Engineer: The target is an ABM domain-containing protein from Dictyostelium: MSSTQQVNVLAIASCKPEFTQEFIEFFKTIVKESRKEKGMIKYDLNQDSVNPNVFYVCEEYKSMADFEFHKTTPHFLSMVKYVEGKVESLEIKLMKPIE

The starting antibody Fv, with HC and LC each numbered sequentially, is: VH: QVQLVQSGGEVKKPGASVKVSCKASGYGFQLYAISWVRQAPGQGLEWMGWISLLSGFTNYEQKFQGRVTMTTDTSTGTAYMELRSLTSDDTAVYYCARGLYGGIPVGEDDDDDVWGQGTTVTVSS VL: DIQLTQSPDSLAVSLGERATINCKSSQSVYNEYYGKDLLAWYQQKPGQPPKLLIYWASNRESGVPDRFSGSGSGTDFTLTISSLQAEDVAVYYCQQGTYNLTTFGGGTKVDIK

Computed backbone of the complex, before any changes:
Amino acid sequence: MSSTQQVNVLAIASCKPEFTQEFIEFFKTIVKESRKEKGMIKYDLNQDSVNPNVFYVCEEYKSMADFEFHKTTPHFLSMVKYVEGKVESLEIKLMKPIE
Amino acid sequence: QVQLVQSGGEVKKPGASVKVSCKASGYGFQLYAISWVRQAPGQGLEWMGWISLLSGFTNYEQKFQGRVTMTTDTSTGTAYMELRSLTSDDTAVYYCARGLYGGIPVGEDDDDDVWGQGTTVTVSS
Amino acid sequence: DIQLTQSPDSLAVSLGERATINCKSSQSVYNEYYGKDLLAWYQQKPGQPPKLLIYWASNRESGVPDRFSGSGSGTDFTLTISSLQAEDVAVYYCQQGTYNLTTFGGGTKVDIK
Repeated sequence: MSSTQQVNVLAIASCKPEFTQEFIEFFKTIVKESRKEKGMIKYDLNQDSVNPNVFYVCEEYKSMADFEFHKTTPHFLSMVKYVEGKVESLEIKLMKPIE
Repeated sequence: QVQLVQSGGEVKKPGASVKVSCKASGYGFQLYAISWVRQAPGQGLEWMGWISLLSGFTNYEQKFQGRVTMTTDTSTGTAYMELRSLTSDDTAVYYCARGLYGGIPVGEDDDDDVWGQGTTVTVSS
Repeated sequence: DIQLTQSPDSLAVSLGERATINCKSSQSVYNEYYGKDLLAWYQQKPGQPPKLLIYWASNRESGVPDRFSGSGSGTDFTLTISSLQAEDVAVYYCQQGTYNLTTFGGGTKVDIK
């Protein structure tokens, strides 16, 4: 995996239904802070069109080093603590762009 | 709650390799990194590097570059550190520790300062 | 590339008296995302792994007695034990985690005089 290759990430989270609105408000803050990172190309929160408690975070980083930097930030730590308490399932896929 | 359990102590001859394991328990472990830190008898703490459990990305201290390999087995939640071409200077207790990348100190929860029990590696001629 | 220099290498302090340990970094350990100096202090007793005492220069870890405090900013940091107890006999390390690298200080051995 090249240190200069763009890294794409898809995170799929299912929260308990009673926490759906709380999840949205919390992750809006994570989106805002993540988008300030110099190595962040894209960080978008999306809700499933059918299941309102299912969410997709679409992320694009300039490099693997930038993805690893993201994981050192206080907003990443805050997100980790939130998902440990509120999220029923979490799947994370590391991907490379096809150009 | 997170625990890190390391493999047992080993006695090695100069020129051999050693591979130490560190098994994590608890959920959410793959979102963190594992650092490896060693301590020779009567000496201070020496950071060796870290590995991302999600991506397998590694960052090694320059002193160990070329002699150390860190790997993971995500199916078992186990991190490994292999040190090659051992000398008597490598006699030490080897610790694994959970933390953010680069060892950023975060102590907000009881789970944020988690160290393995240590693995004694003795290199004797 | 950051170096941490602790002083003194050892000190002996009478029971109930103040112990002061210094840590100087070769460059700033401030992280703008945290708004904090990413400097920690660890205590280590023989045969045990290190135990976190202070994080972000001055924040006391849960369960750490009030007699432990951290201070300083930028490159100059201090760990203070306001009233040394018998159980505080240990080696103390500062640690930084900026720039995706970890560095420990050389350690300070604290004994009862």

Analyst: All structures and changes in binding here are computed, not measured.

Engineer: What does HC S52->T do in CDR-H2?

Analyst: It ranks far worse. HC S52 hydrogen-bonds to target K71, while the variant has no reliable pose. Threonine keeps the hydroxyl, so its extra methyl may crowd the site.

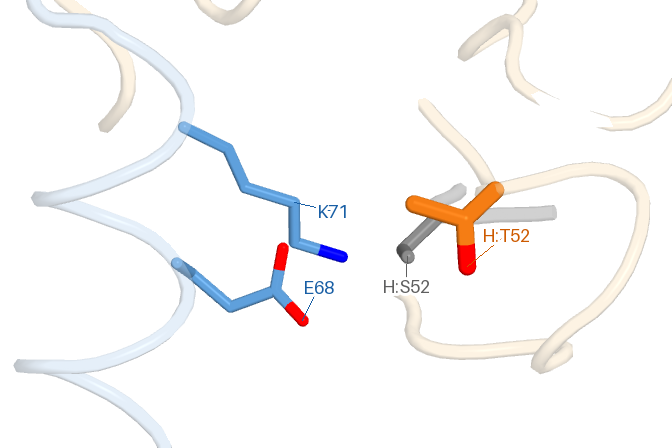
HC S52->T laid onto the parent's pose near target E68 and K71, with the old side chain gray, the new one orange and target residues blue. Only one of the repeated predictions is pictured each time, with dashes for its possible hydrogen bonds; the description keeps to bonds found in a majority of the models.

Engineer: And HC G28->L in CDR-H1?

Analyst: Predicted affinity rises, and this becomes the parent sequence. Glycine makes no steady contact, whereas leucine grazes target V83 and L90, and HC Y27 gains a hydrogen bond to the backbone of target V87. Leucine may help settle the loop against this hydrophobic patch.

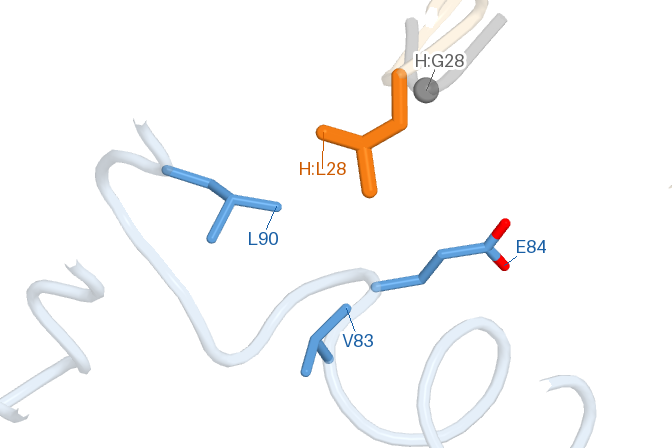
HC G28->L with target V83, E84 and L90.

Engineer: What about HC L28->I + L31->I + S52->R + S55->W?

Analyst: That ranks far lower, with no dependable pose. In the parent, HC L31 lies against target F76 and V80, and both serines hydrogen-bond to target E68. Arginine and tryptophan may be too bulky there, but no single mutation can be blamed.

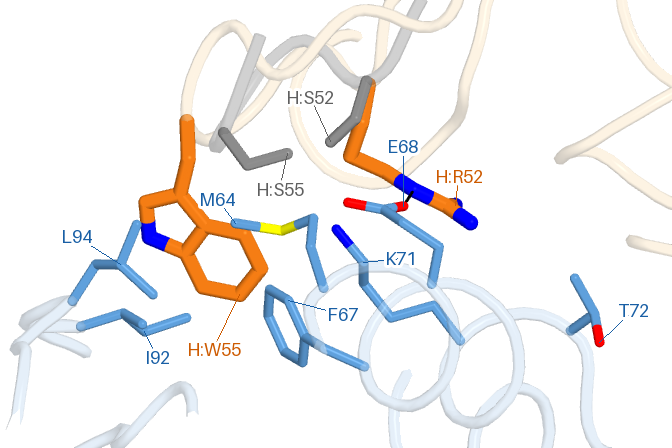
HC S55->W + S52->R with target M64, F67, E68, K71, T72, I92 and L94.

Engineer: How does HC L100->V fare in CDR-H3?

Analyst: Predicted affinity is about the same, so the parent stays. Both side chains rest on target L77, and the shorter one apparently suffices.

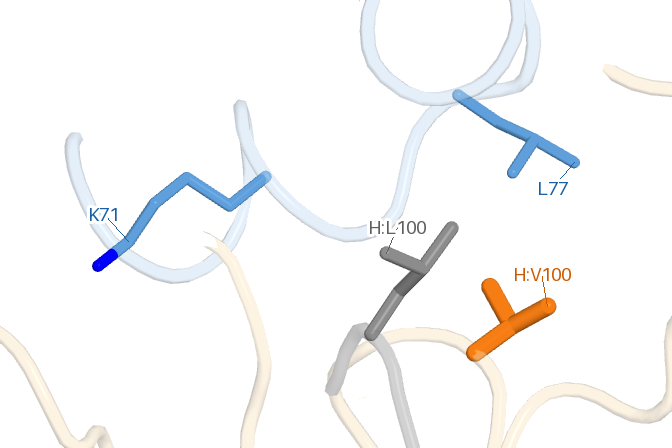
HC L100->V with target K71 and L77.

Engineer: And LC Y34->K in CDR-L1?

Analyst: It is predicted to diminish binding sharply. LC Y34 hydrogen-bonds to the backbone of target T72 and covers T72, T73 and P74, at the turn between two helices. Lysine yields no reliable pose, perhaps because a flexible, charged chain cannot replace that flat surface.

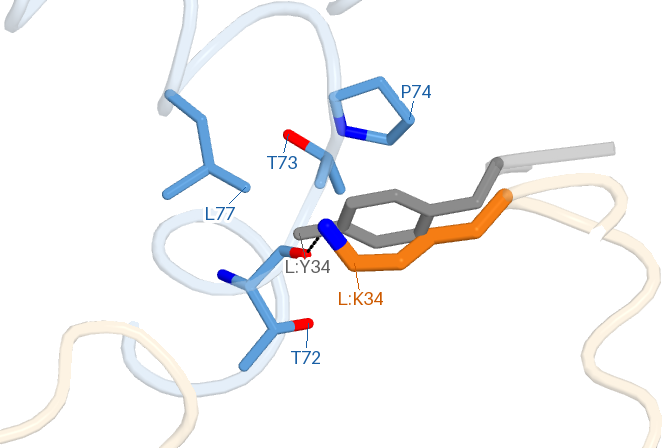
LC Y34->K with target T72, T73, P74 and L77.

Engineer: What comes of LC T98->N + Y99->F in CDR-L3?

Analyst: The pair ranks far better and joins the parent sequence. LC Y99 contacts only target F69, while phenylalanine spreads across A65, E68, F69 and T72. HC L31 also reaches target I92. Shedding the hydroxyl may let the ring sit closer to the helix. LC position 98 has no steady contact either way, but an indirect contribution remains possible.

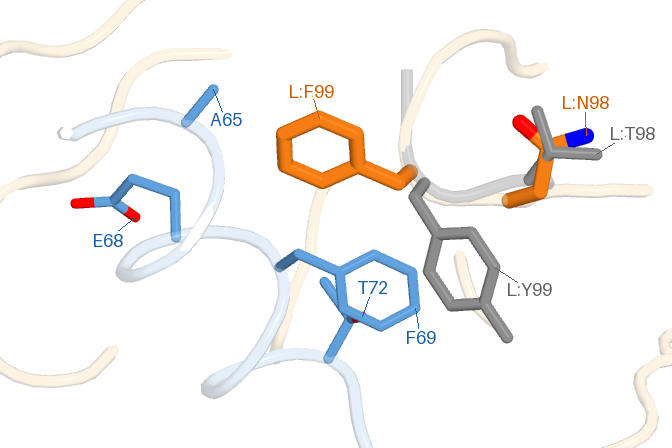
LC Y99->F + T98->N with target A65, E68, F69 and T72.

Engineer: Back in CDR-L1, what about LC Y33->I?

Analyst: It ranks worse. Isoleucine meets target F69 and P74 just as tyrosine does, so the contacts alone don't explain the drop.

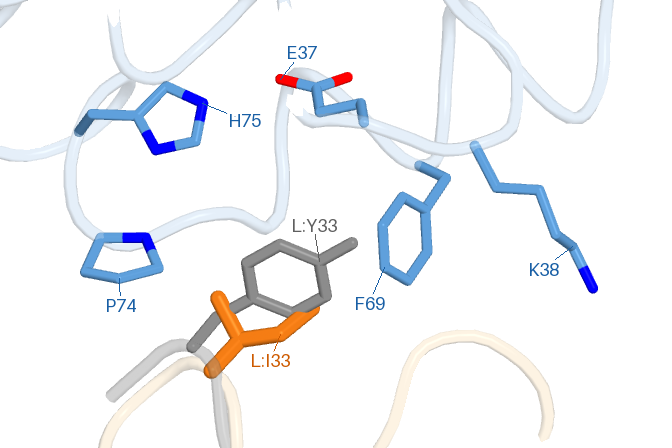
LC Y33->I with target E37, K38, F69, P74 and H75.

Engineer: And LC Y33->V?

Analyst: Predicted affinity falls steeply. Valine keeps target P74 but loses F69, and LC F99 comes away from target A65, E68 and F69. CDR-H1 gains packing on target V80 and V83, apparently too little to compensate.

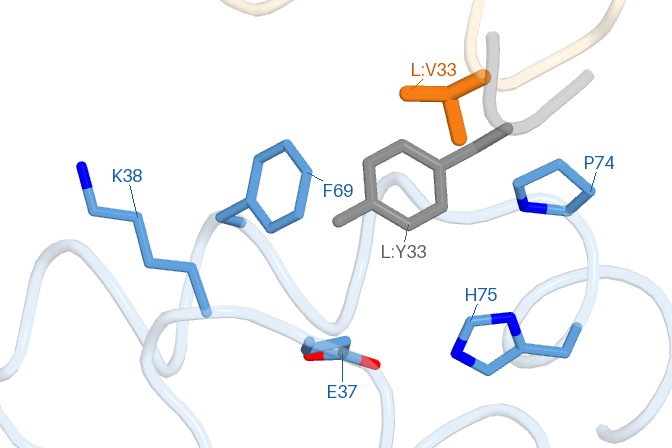
LC Y33->V with target E37, K38, F69, P74 and H75.

Engineer: What happens with HC G99->S + D109->G + LC Y33->L + E61->A?

Analyst: This variant is expected to enhance affinity and becomes the parent sequence. LC L33 retains target F69 and P74. HC position 109 gives up its salt bridge to target K81, while HC 99 and LC 61 still lack steady contacts.

CDR-H1 rearranges: HC L28 gains target V87, HC Q30 hydrogen-bonds to the backbone of target L90, and HC L31 trades target F76 and I92 for M79. HC Y27 leaves target E84. The new seating may help, but the credit belongs to the whole set.

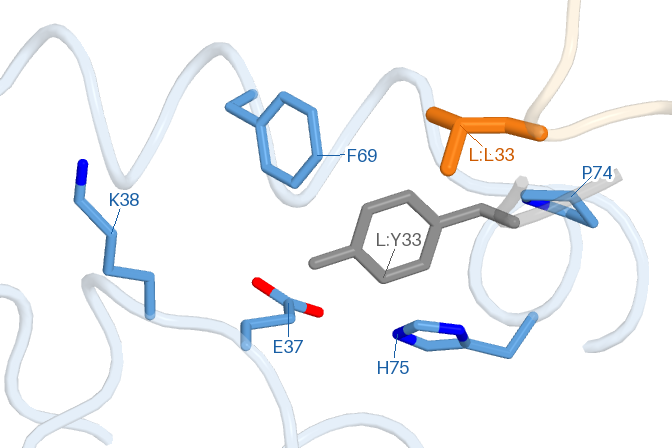
LC Y33->L with target E37, K38, F69, P74 and H75.

Engineer: How about HC L31->M + LC Y34->M?

Analyst: It ranks much lower. HC M31 keeps leucine's contacts with target M79, V80 and L90. LC M34, however, holds only target P74, losing the backbone hydrogen bonds to T72 and T73 and the packing on T73 and L77. LC W56 leaves target L77 too. The missing tyrosine is the likelier cause, though it isn't isolated here.

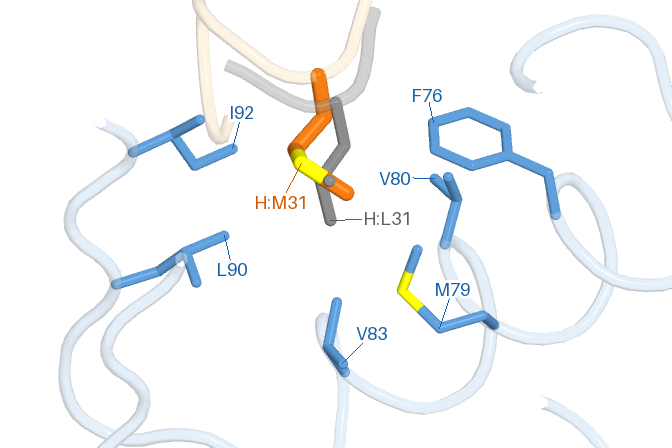
HC L31->M with target F76, M79, V80, V83, L90 and I92.

Engineer: And HC D111->Y + D112->E in CDR-H3?

Analyst: They are expected to reduce affinity. HC D112 forms a salt bridge with target K81, despite the like-charged E84 nearby. Glutamate has the same charge but loses that bridge, suggesting that length matters. HC Y111 only brushes target K81, where its predecessor had no steady contact.

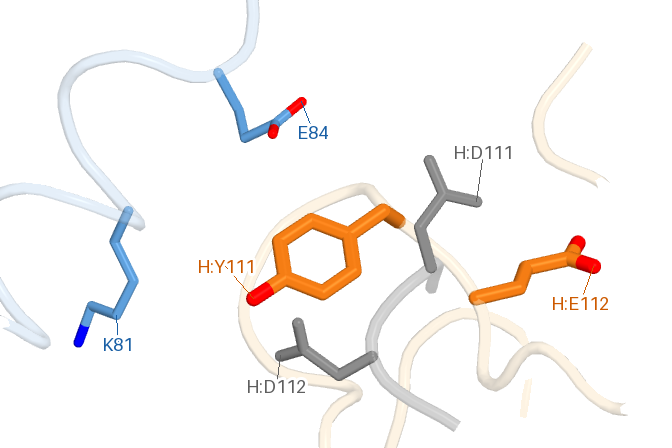
HC D111->Y + D112->E with target K81 and E84.

Engineer: What do HC G109->P + LC Y34->P do?

Analyst: Predicted affinity falls a long way. The pose shifts, HC position 109 loses its faint contact with target K81, and LC P34 keeps only target P74. Proline cannot supply tyrosine's hydrogen bonds, and either proline could also distort its loop.

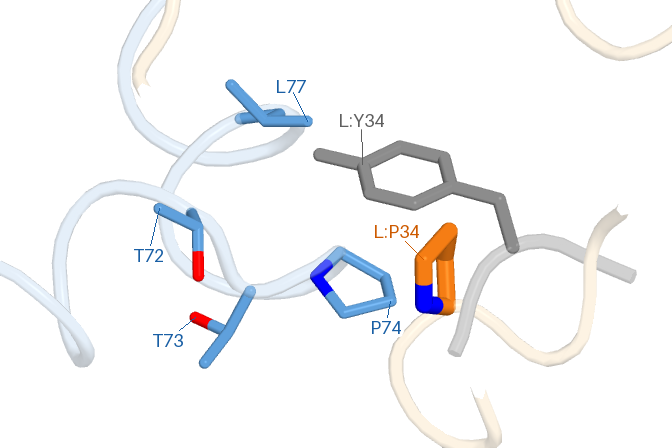
LC Y34->P with target T72, T73, P74 and L77.

Engineer: What about HC Y32->F + D112->A?

Analyst: The variant ranks far worse. In CDR-H1, the ring still sits on target V80, but HC L28 loses target V87 and HC L31 loses target M79. Alanine removes the salt bridge to target K81, a loss that plausibly outweighs any relief from repulsion by E84.

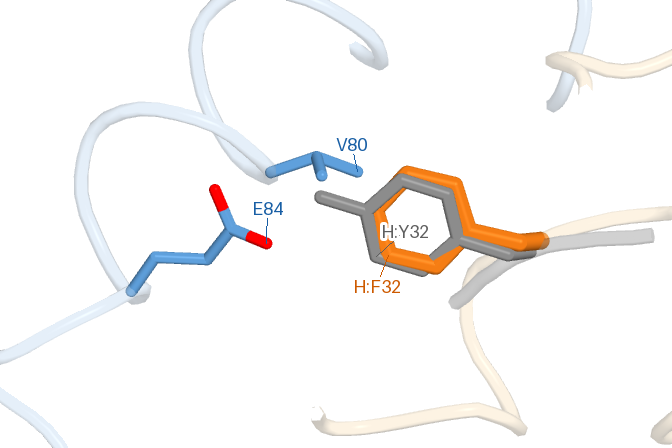
HC Y32->F with target V80 and E84.

Engineer: And HC L31->Y + F57->K?

Analyst: These are predicted to diminish binding greatly, and no convincing pose emerges. HC L31 normally nestles among target M79, V80 and L90, while HC F57 in CDR-H2 covers target M64 and E68. Tyrosine may overfill the first site, or lysine may serve the second poorly despite the nearby acid.

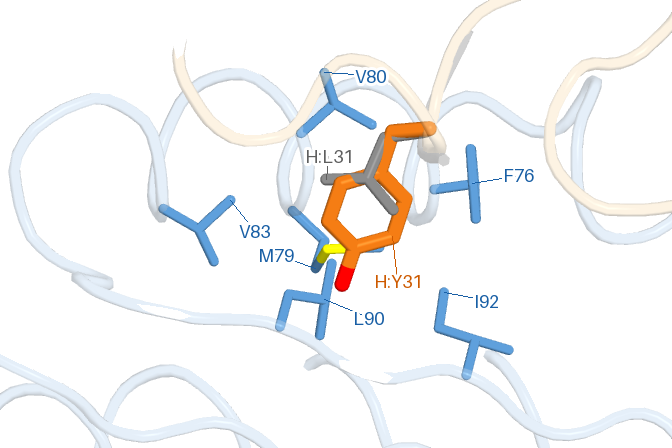
HC L31->Y laid onto the parent's pose, with target F76, M79, V80, V83, L90 and I92.

Engineer: How do HC L28->W + S52->T fare?

Analyst: They rank far lower. Tryptophan extends leucine's footprint on target V87 and L90 to E84, E88 and S89. Threonine skims target E68 and K71, where serine skims only K71. Meanwhile HC F57 loses target M64 and HC Y101 loses target F76. Since HC S52->T alone also ranks far worse on the starting sequence, tryptophan need not be the cause.

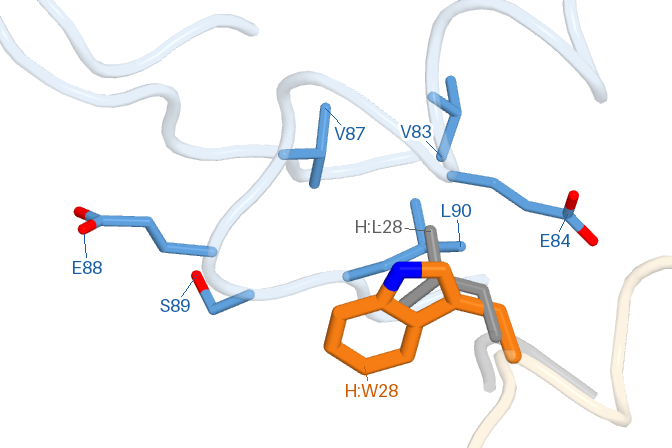
HC L28->W with target V83, E84, V87, E88, S89 and L90.

Engineer: What about HC L100->F + D111->G + LC L33->P + N100->D?

Analyst: The ranking is essentially unchanged, and the parent stays. HC F100 reaches beyond target L77 to V80 and K81. LC P33 keeps target P74 but drops F69, LC position 100 loses a light touch on target T72, and HC 111 still has no steady contact. Gains and losses may cancel.

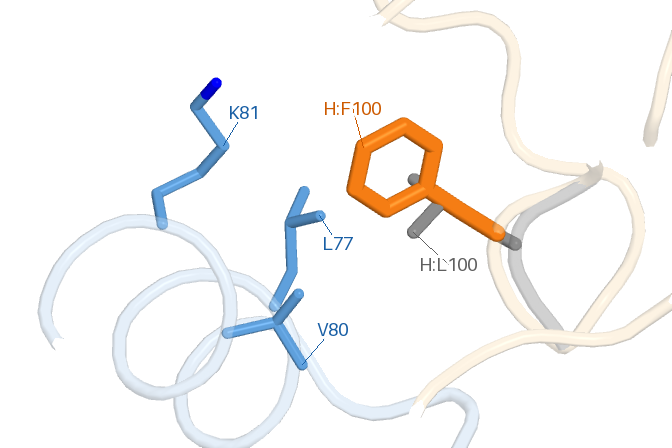
HC L100->F with target L77, V80 and K81.

Engineer: And HC S55->M + F57->D + Y101->K + LC L33->I?

Analyst: Predicted affinity drops heavily. The antibody adopts a different pose. HC M55 meets target M64 and L94 but lacks serine's hydrogen bond to E68, and HC D57 loses the ring's contacts, possibly repelled by that glutamate. HC position 101 moves from target K71 and F76 to M64 and E68, and LC I33 lands on target A65, D66 and F69. These new contacts seem a poor substitute for the old fit.

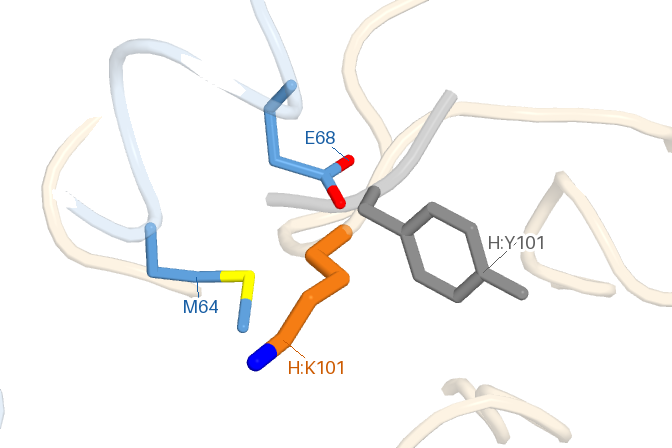
HC Y101->K with target M64 and E68, the parent laid onto the variant's pose.

Engineer: What does HC Y32->F do alone?

Analyst: It ranks worse. The ring stays on target V80, but HC L31 loses target M79 and LC Y34 loses target L77. The hydroxyl may help position the antibody, though the contacts don't show how. The larger fall when HC D112->A accompanies it suggests that the aspartate matters in its own right.

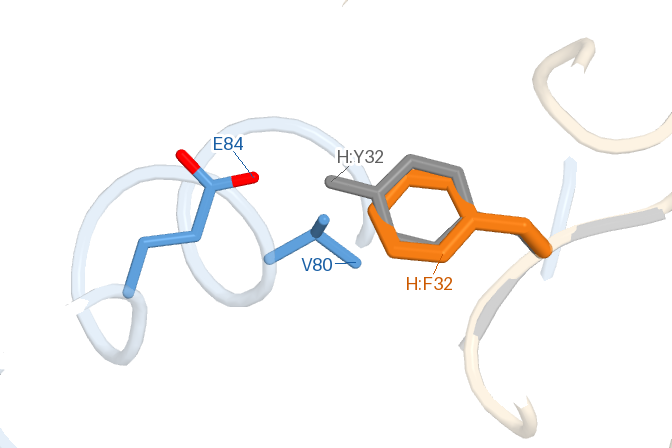
HC Y32->F with target V80 and E84.

Engineer: Which design comes out best overall?

Analyst: The one carrying HC G28->L + G99->S + D109->G + LC Y33->L + E61->A + T98->N + Y99->F. It ranks far better than the start, and its interface is predicted with confidence.

Its sequence is: VH: QVQLVQSGGEVKKPGASVKVSCKASGYLFQLYAISWVRQAPGQGLEWMGWISLLSGFTNYEQKFQGRVTMTTDTSTGTAYMELRSLTSDDTAVYYCARSLYGGIPVGEGDDDDVWGQGTTVTVSS VL: DIQLTQSPDSLAVSLGERATINCKSSQSVYNELYGKDLLAWYQQKPGQPPKLLIYWASNRASGVPDRFSGSGSGTDFTLTISSLQAEDVAVYYCQQGNFNLTTFGGGTKVDIK

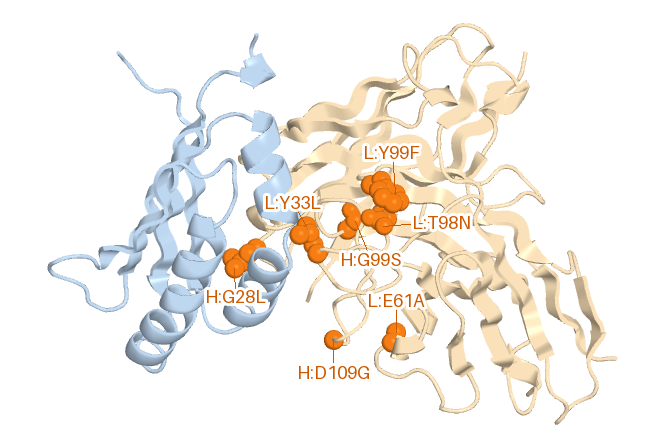
The final complex, with the target pale blue, the antibody pale orange and side chains that differ from the start as orange spheres.

Engineer: So what does this target want from a binder?

Analyst: The predictions favor hydrophobic packing along its helices and adjoining strand, with a few precisely placed polar groups. That means leucines at HC 28 and 31 against target M79, V80, V87 and L90, tyrosine at HC 32 on target V80, and HC Q30 bonding to the strand's backbone. Around target E68 and K71, they favor small serines at HC 52 and 55 alongside the rings of HC F57 and Y101. HC L54 covers target F67, I92 and L94, though no variant tests it.

They also favor LC Y34 on the target's T72 to P74 turn and HC D112 opposite target K81. LC N98 with F99 is favored as a pair, although neither makes a steady contact in the final model. HC 100 appears to accept hydrophobic side chains of varied size, and LC 33 accommodates tyrosine or leucine.

The predictions disfavor threonine at HC 52, isoleucine or valine at LC 33, and removing the hydroxyl from HC Y32. Every variant that replaces LC Y34, HC D112 or HC F57 also ranks lower, though mostly in combinations. Even a conservative swap can cost predicted affinity here, and a broader footprint does not guarantee a gain.